# Side-chain replacements in a nanobody against a nucleotidyltransferase subunit

The binder, a nanobody, covered a mostly helical surface formed by segments near the two ends of its target, the substrate-binding subunit of a Desulfobacterales nucleotidyltransferase. All structures and outcomes here were computed, and experiments might show something different.

Target sequence: MEIDRQRIETYLDEIANEAMIIRSALEKSNEDIAKSPLVLRGLKYSIVLISEAIANVLQHILAKKNHVSISGYTQCFTKAKDHNIISEKLFDQLKPFSSFRNMLVHQYWRIDDKIFLANLREGIDDFQLFIKEILEIVLAND

Starting binder: DVQLVESGGGLVQPGGSLRLSCAASESISSYMLLAWYRQGPGEQRELVAVIENDGKANYADSVKGRFTISRDNAKNMVYLLMSNLRPEDTAVYYCNRIRREPWGQGTQVTVSS

Numbering runs sequentially along each chain, without an antibody scheme. Each mutant was made from the best design so far and compared with it.

## 1. Asp54→Glu

Binder Asp54, in CDR2, grazed target Gln128. The model suggested that Asp54→Glu may render the binder less potent, and it was dropped. The mutant could not be placed reliably. Charge was unchanged, so the extra length may have been responsible.

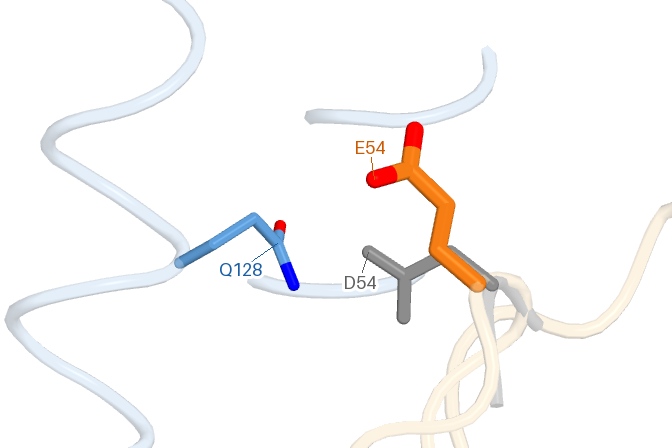
Asp54→Glu beside target Gln128, with the old side chain gray, the new one orange and target residues blue. Throughout, dashed lines are the polar contacts of just the one model drawn; the text follows the consensus of the predictions, so the two can differ.

## 2. Val50→Glu

Binder Val50, in CDR2, rested against target Leu135. The predicted effect of Val50→Glu was unfavorable, and valine stayed. No dependable binding geometry emerged, plausibly because a carboxylate is costly to bury against leucine.

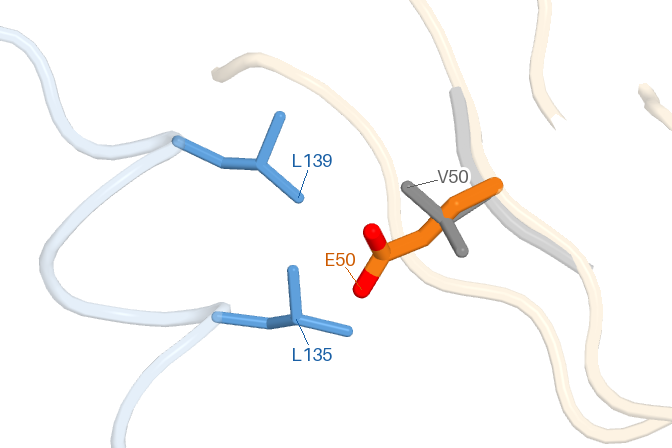
Val50→Glu laid onto the earlier design's pose, with target Leu135 and Leu139.

## 3. Ser30→Leu

Binder Ser30, in CDR1, lightly touched target Met20. In silico, Ser30→Leu lowered affinity and was discarded. The mutant's position was uncertain, and so faint an original contact did not explain the loss.

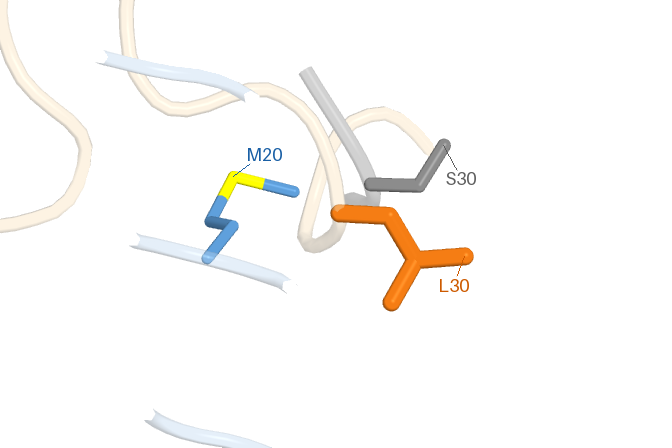
Ser30→Leu near target Met20.

## 4. Ser29→Ala

Binder Ser29, also in CDR1, had only marginal contact with target Met20. Ser29→Ala left the binder about equally potent in the model and was not adopted. Alanine was just as peripheral, suggesting that the hydroxyl contributed little.

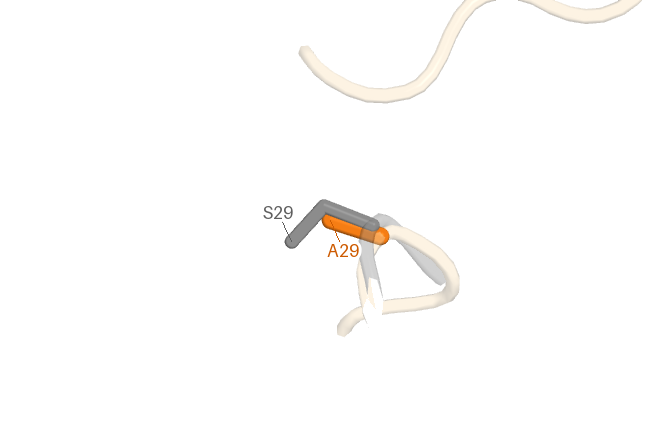
Ser29→Ala, with no target residue close enough to be drawn.

## 5. Asn53→Gly

Binder Asn53, in CDR2, brushed target Met20. Asn53→Gly was computed to be unfavorable for binding and was set aside. The complex was poorly defined, perhaps because glycine loosened the loop.

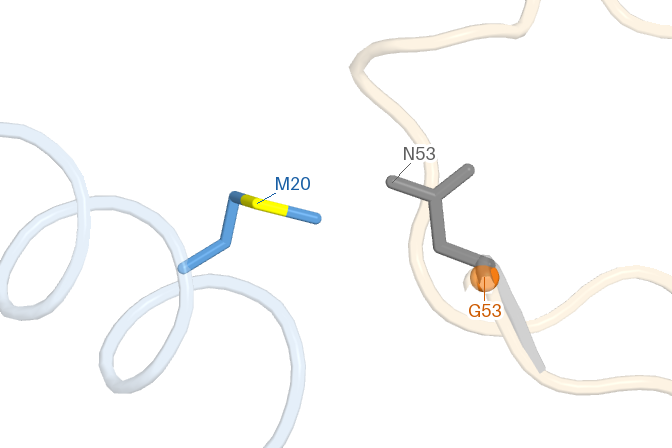
Asn53→Gly near target Met20.

## 6. Leu33→Trp, Asn58→Phe and Arg100→Asn

Binder Leu33 (CDR1) lay against target Ala16 and Ile131, Asn58 (CDR2) met target Leu135, and Arg100 (CDR3) formed a salt bridge with target Asp13. Together, the replacements lowered predicted affinity, and none was kept. No reliable complex was obtained. Aromatic crowding or the lost positive charge could have contributed, but the effects were inseparable.

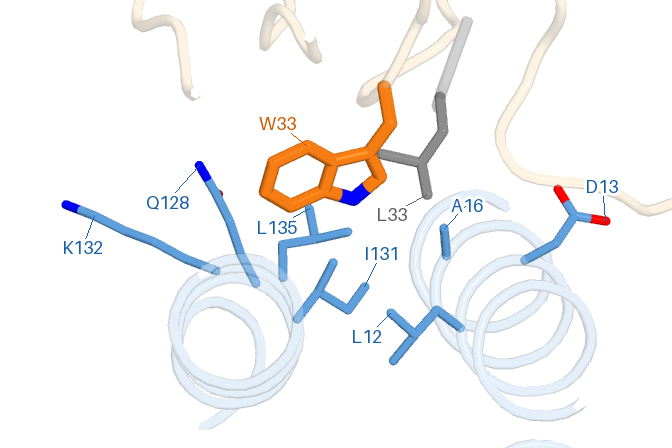
Leu33→Trp among target Leu12, Asp13, Ala16, Gln128, Ile131, Lys132 and Leu135.

## 7. Ile98→Leu

Binder Ile98, in CDR3, sat against target Glu9 and Asp13. Ile98→Leu made the binder far more potent in the model, and this mutant became the best design so far.

Leucine kept both contacts and also reached target Leu12. Binder Tyr37 gained packing against target Glu9, as did binder Arg97 against target Asp13. Moving the branch point one carbon outward probably let the side chain fit the helix more closely.

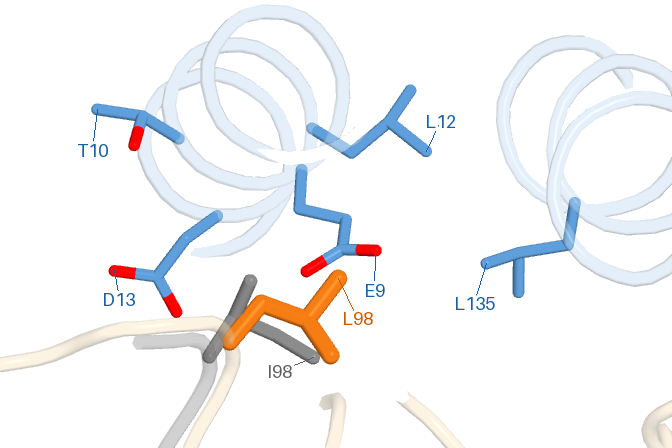
Ile98→Leu with target Glu9, Thr10, Leu12, Asp13 and Leu135.

## 8. Arg97→Asp

Binder Arg97, in CDR3, lay along target Asp13 and formed a salt bridge with it. The predicted effect of Arg97→Asp was strongly unfavorable, so arginine remained. The model found no convincing placement. Charge reversal likely turned attraction into repulsion.

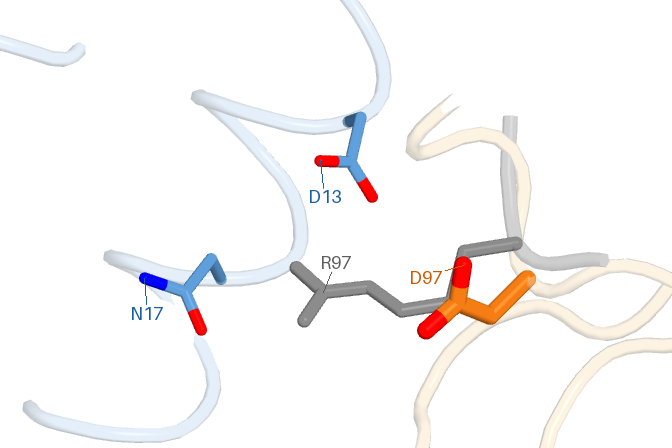
Arg97→Asp near target Asp13 and Asn17.

## 9. Met32→Leu, Leu98→Pro and Arg100→Asp

Binder Met32 (CDR1) contacted target Ala16, Met20 and Gln128. Binder Leu98 covered target Glu9, Leu12 and Asp13, while Arg100 paired with that same aspartate. In silico, the combination sharply lowered affinity and was rejected. Its binding mode was unresolved. Proline may have distorted CDR3, and aspartate may have repelled target Asp13, but no replacement was isolated.

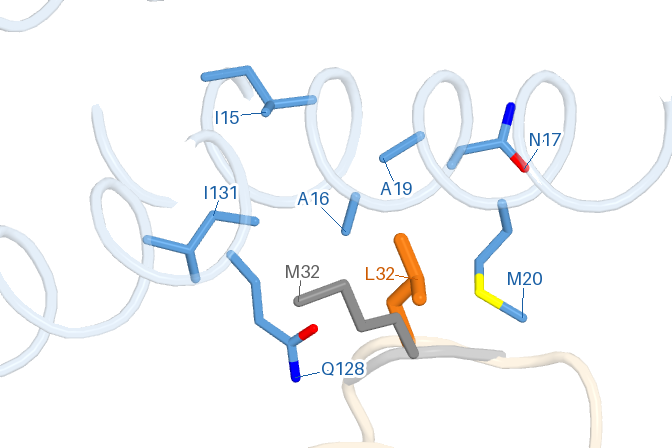
Met32→Leu laid onto the earlier design's pose, with target Ala16, Ala19, Met20, Gln128 and Ile131 among its neighbors.

## 10. Asn53→Asp

Binder Asn53 still only skimmed target Met20. The model indicated that Asn53→Asp may render the binder more potent, and it was carried forward alongside Leu98.

Aspartate formed a salt bridge with target Arg23 and a hydrogen bond with target Gln128. It apparently supplied a complementary charge with little change in shape, whereas glycine had offered neither interaction.

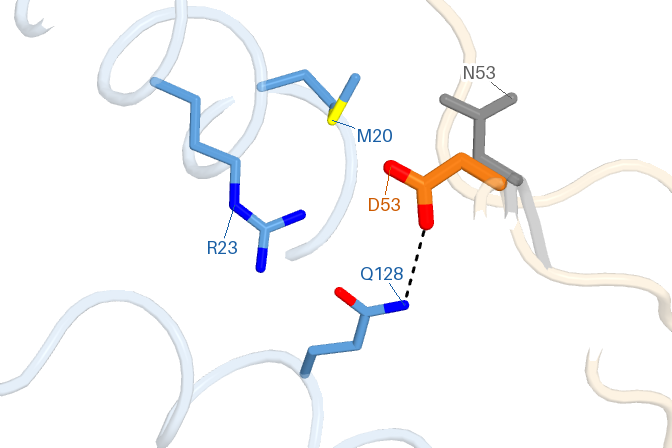
Asn53→Asp with target Met20, Arg23 and Gln128.

## 11. Arg99→Asn

Binder Arg99, in CDR3, leaned on target Gln6 and Glu9, forming a salt bridge with the latter. Arg99→Asn was predicted to be unfavorable and was not retained.

Asparagine still touched target Gln6 and made hydrogen bonds to its backbone and to target Thr10. These evidently did not compensate for losing the packing and charge pairing with target Glu9.

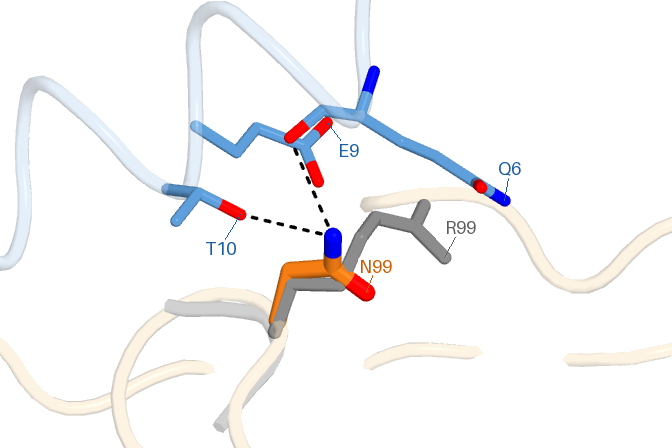
Arg99→Asn with target Gln6, Glu9 and Thr10.

## 12. Ser30→Val, Arg97→Lys and Leu98→Asn

Binder Ser30 grazed target Met20, and Arg97 paired with target Asp13. Binder Leu98 contacted target Glu9, Leu12 and Asp13, with a backbone hydrogen bond to the last. Computed affinity fell steeply with these replacements, and all were discarded. The mutant could not be positioned with confidence. Lysine preserved the charge and asparagine sacrificed a hydrophobic side chain, but individual contributions remained unknown.

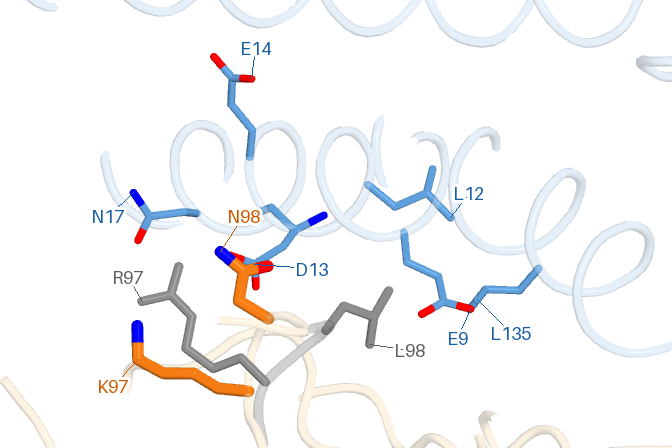
Leu98→Asn and Arg97→Lys laid onto the earlier design's pose, with target Glu9, Leu12, Asp13, Glu14, Asn17 and Leu135.

## 13. Asp54→Asn, Lys56→Asp and Asn58→Gln

In the binder's CDR2, Asp54 now formed a salt bridge with target Lys132, Lys56 held a like charge near that lysine, and Asn58 rested on target Leu139. The combination increased potency in the model and became the best design so far.

Binder Asp56 took over the salt bridge, while Asn54 only brushed target Gln128 and Lys132. Binder Gln58 lay against target Leu135 and hydrogen-bonded to the backbone of target Lys132 and Glu136. Relieved repulsion and glutamine's longer reach may both have helped, though no single replacement could be credited.

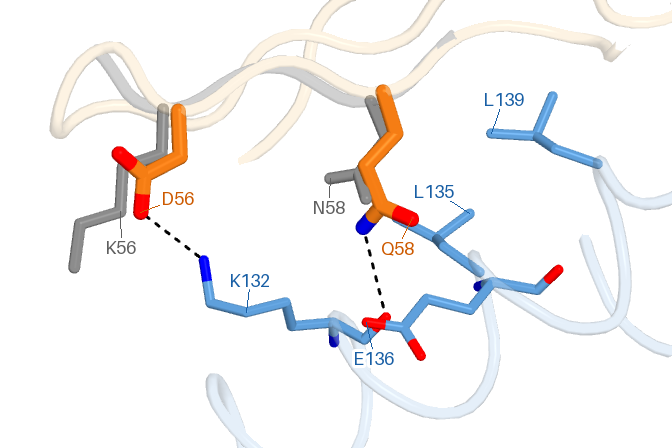
Asn58→Gln and Lys56→Asp with target Lys132, Leu135, Glu136 and Leu139.

## 14. Tyr59→His

Binder Tyr59, in CDR2, made slight contact with target Leu139. The predicted effect of Tyr59→His was roughly neutral, and tyrosine stayed. Histidine made the same faint contact, consistent with a minor role for this side chain.

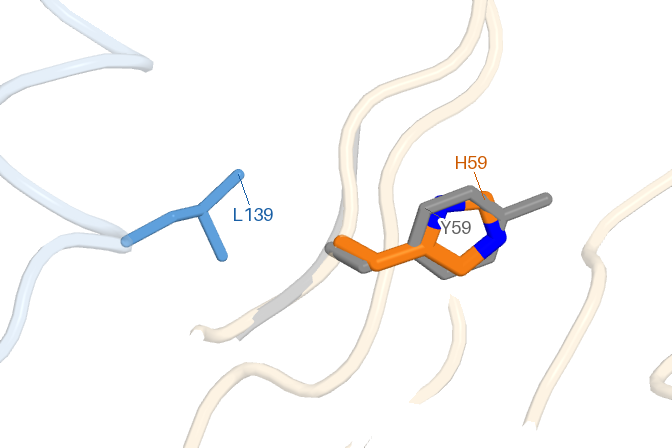
Tyr59→His near target Leu139.

## 15. Met32→Phe

Binder Met32 nestled against target Ala16, Met20 and Gln128. In silico, Met32→Phe lowered affinity, so methionine was kept.

Phenylalanine retained those contacts and added target Ile131. However, binder Asp53 lost its bonds to target Arg23 and Gln128, and binder Gln58 lost its hydrogen bond to the backbone of target Glu136. The rigid ring may have displaced CDR2, costing more than the added packing returned.

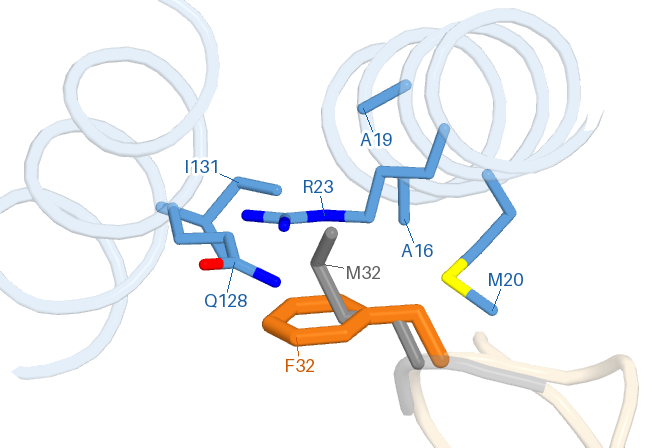
Met32→Phe with target Ala16, Ala19, Met20, Arg23, Gln128 and Ile131.

## What the predictions favored on this target

The best design overall was mutant 13, carrying Asn53→Asp, Asp54→Asn, Lys56→Asp, Asn58→Gln and Ile98→Leu. Its interface was modelled confidently, and its predicted binding was far better than that of the starting binder.

Final binder: DVQLVESGGGLVQPGGSLRLSCAASESISSYMLLAWYRQGPGEQRELVAVIEDNGDAQYADSVKGRFTISRDNAKNMVYLLMSNLRPEDTAVYYCNRLRREPWGQGTQVTVSS

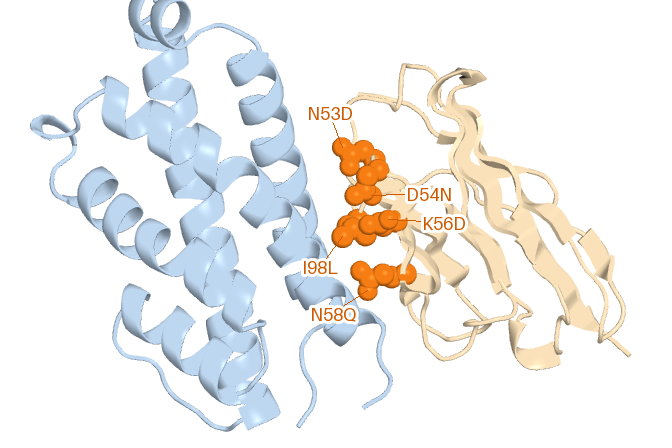
The final complex, with the target pale blue, the binder pale orange and side chains that differ from the start as orange spheres.

The predictions favored matching two oppositely charged patches. Target Glu9 and Asp13 suited arginines at binder positions 99 and 97, with leucine between them reaching target Leu12. Target Arg23 and Lys132 suited acidic CDR2 residues: Asp53 and, within the combination tested, Asp56 accompanied by Asn54 and backbone-binding Gln58.

Between these patches, moderately sized nonpolar residues were favored, with binder Met32, Leu33 and Val50 covering target Ala16, Met20, Ile131 and Leu135. Binder Tyr37, Gln44, Leu47, Glu52 and Asp61 also made contacts but were never varied, while positions 29 and 59 each tolerated a conservative replacement.

The predictions argued against removing the positive charge at binder position 97 or 99, placing an acid at 50, or introducing an aromatic ring at 32. Even near the edge of the interface, they disfavored leucine at 30, glycine at 53 and glutamate at 54.